The binder covers a largely helical surface of a HEPN domain-containing protein from Rhodobacterales, where nonpolar side chains lie between charged ones. It is a 67-residue minibinder with two helices.

Target sequence: MAPRPDPKLADGFLKTARQLIPRRQKPDQAGLRRSISSSYYAMFHALARLCADGLLGTQPAKRSNKAWVEVYRGLAHGECLQACQRAHKVAFPQEIKDFTDSFQQLLTDRERADYDPTARFSKEDALKTLGLAEAAVAALQGVSMRDRRAFAAWVLITSPGAQKARKQA

Starting binder sequence: MDDKEIAKALKRMKDYFRKELDEIFKDVDDDKEIYDFLVRIMDEVEELFDEELKELISLAKKKEKKR

Co-folded model of the target and the binder:
């Protein structure tokens, strides 16, 4: 009925972010800004997959794919940010703590890249941001299922997103 | 079961677990105890605190099984 969701969007955003950084051409700001934004979205999609997999399971044939998609789509940037900011309160492994630090940094970088007309970014800035995203996404694959499920629970339930959404609506 | 009903059940589950977590934060500063609570939540997903989410998970498991 509905097509299966694509679980590898994070990898796609990493590839796009790298392709947007020229190797030999003079970089332009739009390309560098899109690269930085794509690096952040790679982390966001990796986190969304972690949450959906944690709650519904990793095997499409053994889970409700409709529920998986609803969890995936239900994540909000601000809720994820708050969960990452507060992650020090939980005994997560270092790989998760590093992911949460990088998430906070890249969300800030993405907001500047998308919306701040006075910001200027170098090729080095875009490469550094991409490197942080690549390392963080890869590190999530190395943590245990137990740790990933704990982090998924933290992200899904600790955020005051309902209160924040009401204030901004 | 449609997407709106699934989203509603997930929101009720989130609100329930958030209330439980907020109570823990009042009395607990131990990062390992908070971690253990998070693992317990995910281990108890199949026993659902909200009847609607129980039905969603149970229906998905039944549909994936063959007789």
């Amino acid at each position: 009925m509905a097509p299966r969701p694509d679980p590898k969007l994070a990898d796609g955003f990493l590839k796009t972010a790298r392709q947007l950084i020229p190797r030999r051409q003079k970089p332009d700001q739009a390309g560098l800004r899109r690269s930085i934004s794509s690096s952040y979205y790679a982390m966001f999609h990796a986190l969304a997959r972690l949450c959906a997999d944690g709650l519904l399971g990793t095997q499409p044939a053994k889970r409700s794919n409709k529920a998986w998609v609803e969890v995936y789509r239900g994540l909000a940037h601000g809720e994820c940010l708050q969960a990452c900011q507060r992650a020090h309160k939980v005994a997560f492994p270092q790989e998760i703590k590093d992911f949460t630090d990088s998430f906070q940094q890249l969300l800030t970088d993405r907001e500047r890249a998308d919306y701040d007309p006075t910001a200027r970014f170098s090729k080095e800035d875009a490469l550094k941001t991409l490197g942080l995203a690549e390392a963080a996404v890869a590190a999530l694959q190395g943590v245990s299922m137990r740790d990933r499920r704990a982090f998924a629970a933290w992200v899904l339930i600790t955020s005051p997103g309902a209160q924040k959404a009401r204030k901004q609506a | 079961m449609d997407d709106k009903e699934i989203a509603k059940a997930l929101k009720r589950m989130k609100d329930y677990f958030r209330k439980e977590l907020d109570e823990i934060f009042k009395d607990v500063d131990d990062d390992k105890e908070i971690y253990d609570f998070l693992v317990r939540i995910m281990d108890e997903v199949e026993e659902l605190f909200d009847e609607e989410l129980k039905e969603l998970i149970s229906l998905a498991k039944k549909k994936e099984k063959k007789r």

All structures and binding effects here come from computation, and none is an experimental finding. Each variant is compared with the baseline, the best design up to that point. Substitutions are always in the binder.

Tyr35, in the second helix, packs against target Val90, Ala91, Phe92, Arg146 and Ala150 and hydrogen-bonds to Asp147. Is the Tyr35 to Glu variant better, worse or the same for binding?

Prediction: Worse. The model cannot place this variant with confidence. Glutamate probably fails to fill the ring's space, and would bring negative charge near target Asp147.

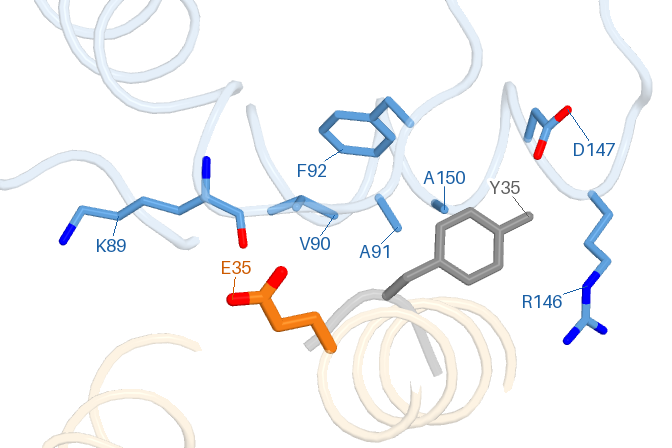
Tyr35 to Glu, overlaid on the baseline pose near target Val90, Phe92, Arg146 and Asp147, with the old side chain gray, the new one orange and target residues blue. Here and below, any dashes link polar atoms that lie close in one sampled model; the text counts only contacts that most of the models share.

Phe25, in the first helix, rests against target Trp154. Does Phe25 to Ala raise, lower or preserve binding?

Prediction: It roughly preserves it, and the baseline stands. Alanine makes no lasting contact with the target, so the ring's contribution appears dispensable.

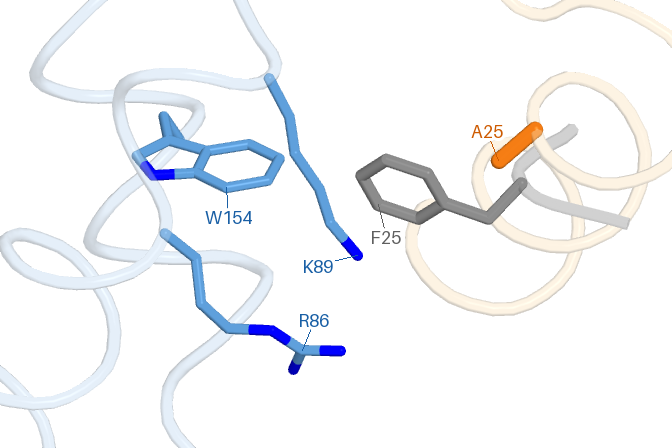
Phe25 to Ala, with target Arg86, Lys89 and Trp154.

In the second helix, Ile34 packs against target Val90, while Glu64 has no regular partner on the target. Does combining Ile34 to Gln with Glu64 to Trp raise binding?

Prediction: It doesn't; it lowers it. No reliable pose emerges. A polar amide may suit Val90 poorly, but the effects of the two substitutions cannot be separated.

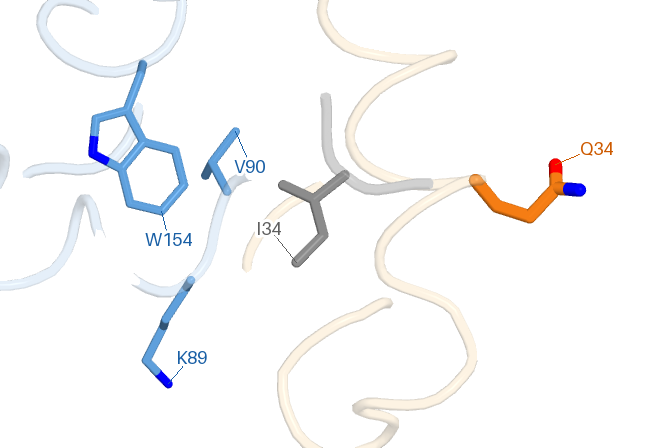
Ile34 to Gln, overlaid on the baseline pose beside target Lys89, Val90 and Trp154.

Met42, in the second helix, lies against target Gly54, Leu55, Arg149 and Ala153, with a backbone hydrogen bond involving Arg149. What does Met42 to Glu mean for binding?

Prediction: Decline. The variant's placement is uncertain. Burying a carboxylate among mostly nonpolar groups is probably too costly, even with an arginine nearby.

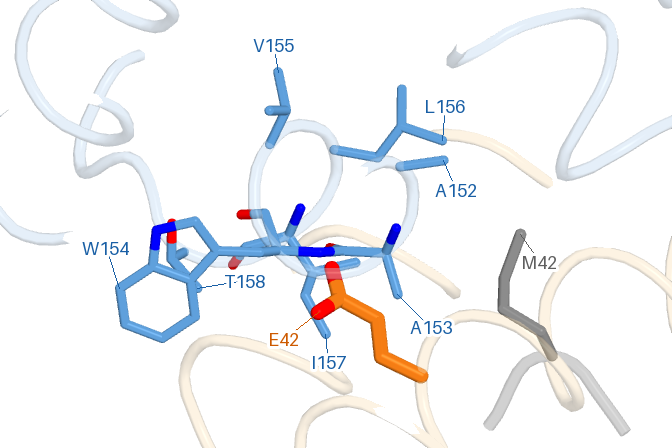
Met42 to Glu, overlaid on the baseline pose alongside target Ala152 through Thr158.

Val45, in the second helix, touches target Leu55. In which direction, if any, does Val45 to Ile move binding?

Prediction: No clear change, so valine stays. Isoleucine keeps Leu55 and reaches target Ile157. Binder Met42 adds target Ala152 but loses its hydrogen bond with Arg149, and these small shifts may cancel.

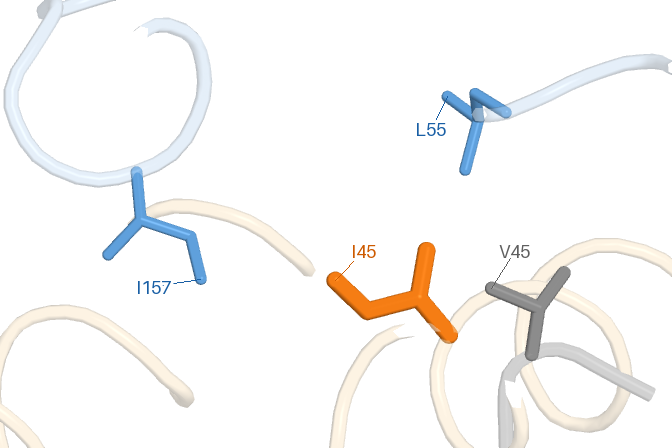
Val45 to Ile, with target Leu55 and Ile157.

Ile6, in the first helix, packs against target Lys66, Ala67 and Glu70. Is Ile6 to Arg better, worse or the same for binding?

Prediction: Worse. The model finds no dependable arrangement for the complex. Although arginine could in principle pair with Glu70, it likely gives up compact nonpolar packing and brings positive charge close to Lys66.

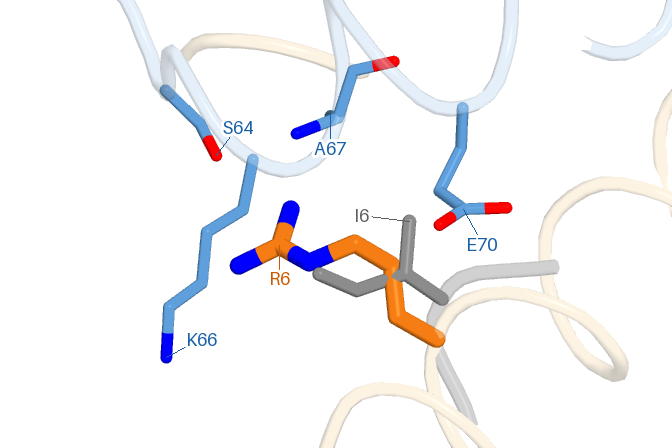
Ile6 to Arg, overlaid on the baseline pose near target Ser64, Lys66, Ala67 and Glu70.

Ala7, in the first helix, only grazes target Glu70, and Glu64 makes no consistent contact. Do Ala7 to Leu and Glu64 to Ser together raise, lower or preserve binding?

Prediction: They roughly preserve it, and neither is kept. Leu7 packs against Glu70, while binder Asp3, Ile6 and Leu10 lose their interactions with it, and Ser64 stays clear of the target. The leucine seems merely to redistribute contact around the glutamate.

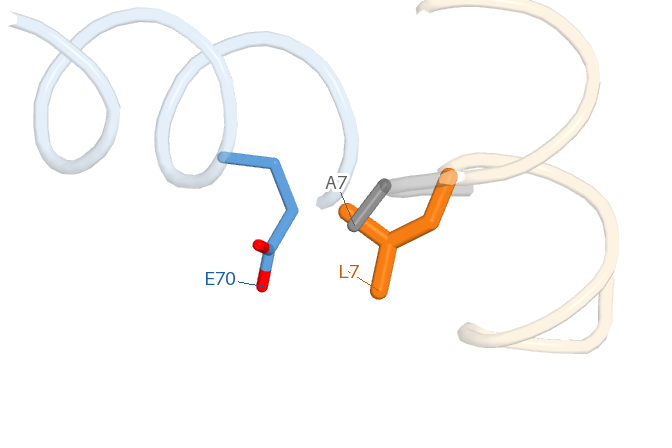
Ala7 to Leu, with target Glu70.

Asp3, early in the first helix, holds its negative charge close to target Glu70, which Ala7 scarcely reaches. Does pairing Asp3 to Ser with Ala7 to Arg raise binding?

Prediction: It does, and both substitutions enter the baseline. Ser3 hydrogen-bonds to Glu70, Arg7 forms a salt bridge with it, and both pack against it. Exchanging repulsion for complementary partners is a plausible explanation, though neither substitution can be credited alone.

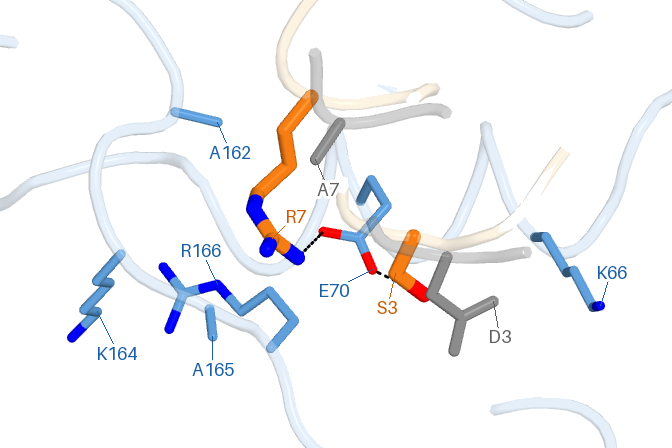
Asp3 to Ser and Ala7 to Arg, with target Lys66, Glu70, Lys164 and Arg166.

Leu21, in the first helix, contacts target Trp154 and Thr158 in this baseline. What word describes the effect of Leu21 to Tyr on binding?

Prediction: Improvement. The gain is large, and Tyr21 joins the baseline. It packs against target Trp154 and Ile157, while binder Ile34 gains target Lys89 and Ser3 loses its packing against Glu70. The broad aromatic ring probably covers this nonpolar patch more fully than leucine.

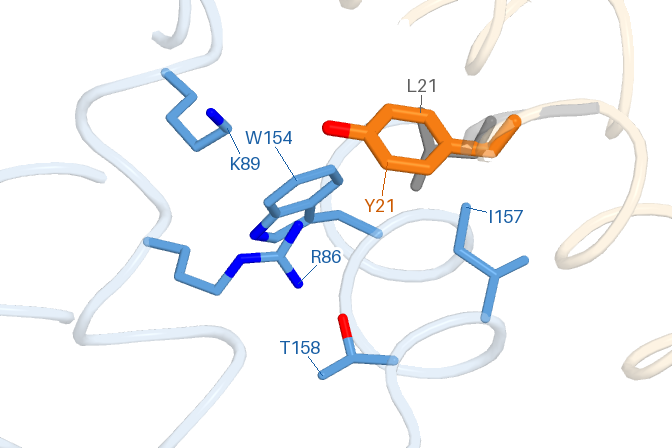
Leu21 to Tyr, with target Arg86, Lys89, Trp154, Ile157 and Thr158.

Leu53, in the second helix, has no persistent target contact here. Which way, if at all, does Leu53 to Val shift binding?

Prediction: Neither way to any real extent, and leucine remains. Valine also stays off the target, so shortening the side chain presumably costs the interface little.

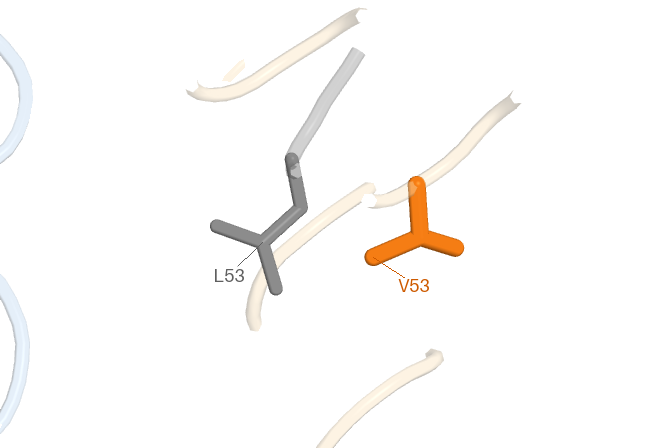
Leu53 to Val, with no target residue near enough to draw.

Ile34 now sits against target Lys89, Val90 and Trp154. Is Ile34 to Leu better, worse or the same for binding?

Prediction: Worse. Leucine touches the same residues, so the contacts do not explain the loss. Isoleucine's branching nearer the backbone may simply fit better.

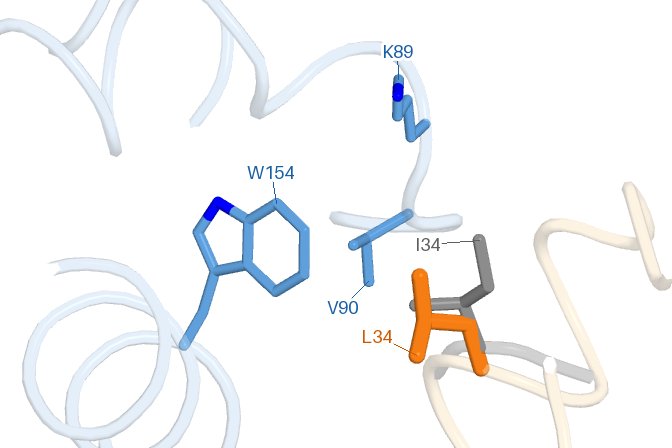
Ile34 to Leu, with target Lys89, Val90 and Trp154.

Tyr21 lies across target Trp154 and Ile157. Does Tyr21 to Ser raise, lower or preserve binding?

Prediction: It lowers it. Serine retains Ile157 but loses Trp154. Other contacts rearrange, with binder Phe17 gaining Ile157 and Ser3 losing its hydrogen bond to target Glu70. Since both leucine and serine fare worse than tyrosine, the ring's breadth likely matters, and a hydroxyl alone does not replace it.

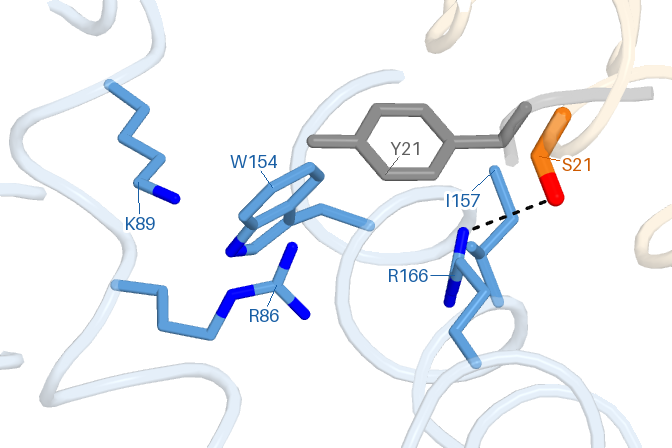
Tyr21 to Ser, with target Arg86, Lys89, Trp154, Ile157 and Arg166.

Val45 still packs against target Leu55. Does Val45 to Met raise binding?

Prediction: It does, and Met45 is carried forward. It trades Leu55 for target Ala153, Leu156 and Ile157. Among other shifts, binder Asp36 gains a salt bridge with target Arg146, while Met42 loses its hydrogen bond with Arg149. A long, flexible side chain seems to settle into this nonpolar surface in a way that the shorter, branched valine and isoleucine cannot.

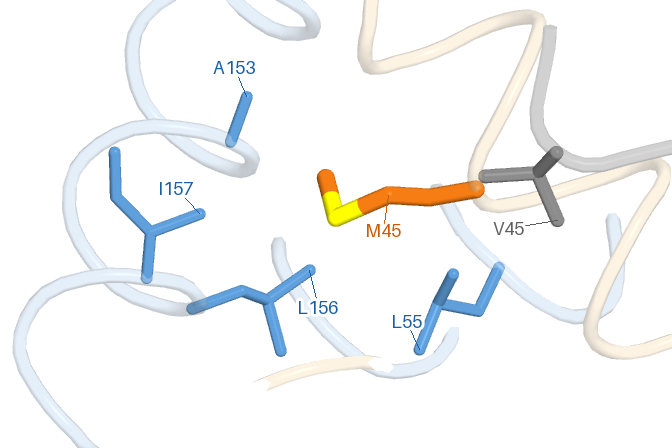
Val45 to Met, with target Leu55, Ala153, Leu156 and Ile157.

In the second helix, Asp36 pairs with target Arg146, and Leu53 now touches target Ala67. What effect do Asp36 to Glu and Leu53 to Val together have on binding?

Prediction: None. The variant is about level with the baseline and is not adopted. Glu36 keeps the salt bridge and Val53 keeps Ala67, probably because each retains the chemistry of the residue it replaces.

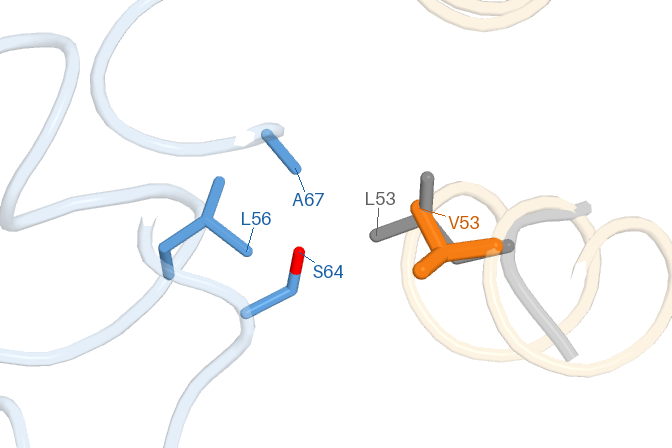
Leu53 to Val, with target Leu56, Ser64 and Ala67.

Phe37, in the second helix, just brushes target Ile157. In which direction, if any, does Phe37 to Glu take binding?

Prediction: Downward, as binding deteriorates. Glu37 has no stable target contact. Binder Arg18 gains a salt bridge with target Glu79, but binder Lys14 and Ile34 lose target Leu156 and Lys89, respectively. The ring's faint contact hardly accounts for the decline, so it may instead support the binder's own helix packing.

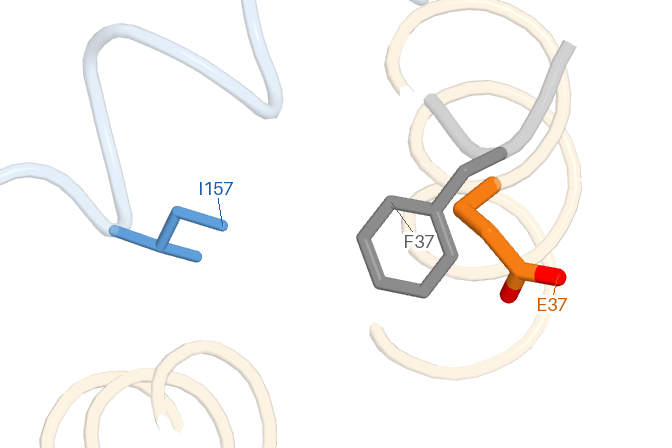
Phe37 to Glu, with target Ile157.

In the first helix, Leu10 packs against target Val71, and Arg18 against target Ile157 and Pro160. Is the variant with Leu10 to Val and Arg18 to Tyr better, worse or the same for binding?

Prediction: Worse. Val10 hardly reaches Val71, whereas Tyr18 keeps the arginine's packing partners. Binder Met42 also loses target Leu156, and Phe49 gains target Ala67. The shorter reach at position 10 is a plausible cause, but the tyrosine could contribute too.

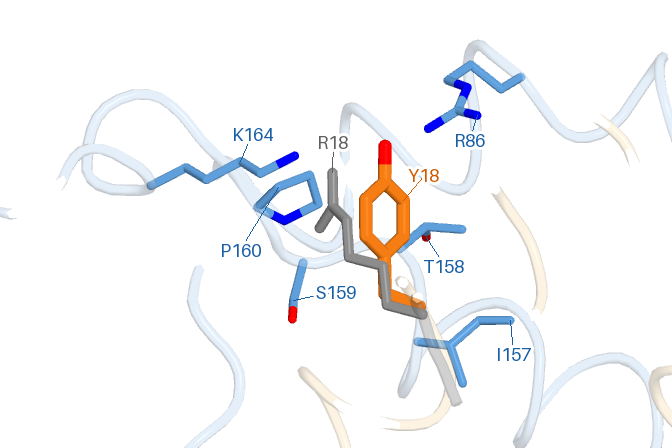
Arg18 to Tyr, with target Arg86, Ile157, Thr158, Ser159, Pro160 and Lys164.

Ile57, in the second helix, makes no sustained contact with the target. Does Ile57 to Glu raise, lower or preserve binding?

Prediction: It roughly preserves it, and the baseline is unchanged. Glutamate likewise stays away from the target, which probably explains why the charge is tolerated.

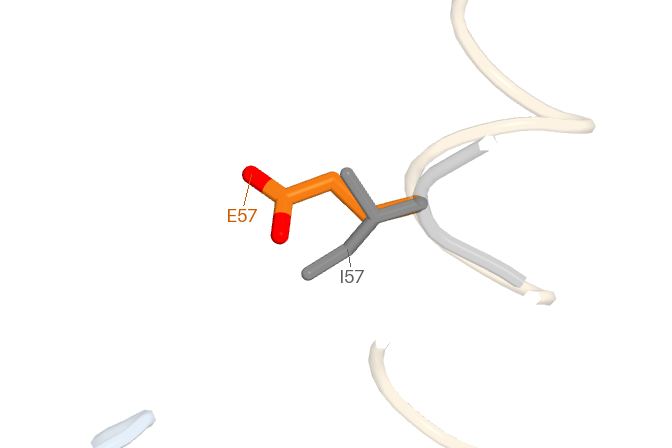
Ile57 to Glu, with no target residue close enough to appear.

The best design overall carries Asp3 to Ser, Ala7 to Arg, Leu21 to Tyr and Val45 to Met. Its predicted binding is far better than that of the starting design, and its interface is modelled with confidence.

Final binder sequence: MDSKEIRKALKRMKDYFRKEYDEIFKDVDDDKEIYDFLVRIMDEMEELFDEELKELISLAKKKEKKR

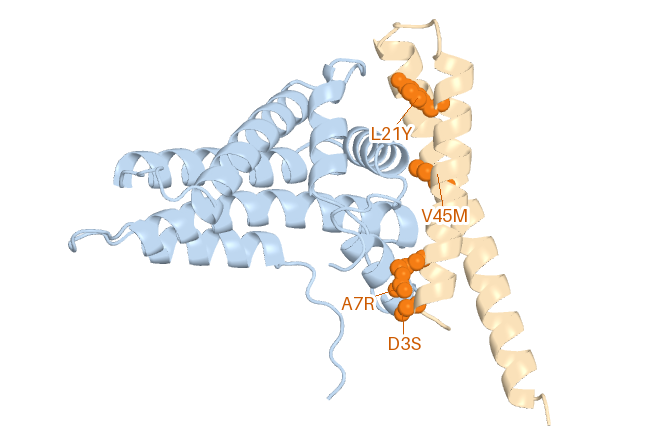
The whole final complex, with the target pale blue, the binder pale orange and the side chains that differ from the start as orange spheres.

For this target, the predictions favor broad nonpolar coverage of the helix running from Ala150 to Ile157. On the binder, that means an aromatic ring at position 21, against target Trp154 and Ile157, and long, flexible methionines at positions 42 and 45. Near target Val90, they favor keeping Tyr35, with its hydrogen bond to target Asp147, and isoleucine over leucine at position 34. Binder Leu38 also packs here, though it is never varied.

Around target Glu70, the favored combination is a small hydrogen-bonding Ser3, a positive Arg7 and a nonpolar Ile6. Binder Asp36, Asp43 and Glu46 complement target Arg146 and Arg149 in the final model, although the value of those salt bridges is not tested separately.

The predictions argue against glutamate at binder positions 35, 37 and 42, arginine at 6, serine at 21, and valine at 10 combined with tyrosine at 18. Positions 25, 53 and 57 appear tolerant of the substitutions tried, but Phe37 shows that a residue with little target contact can still matter for computed binding.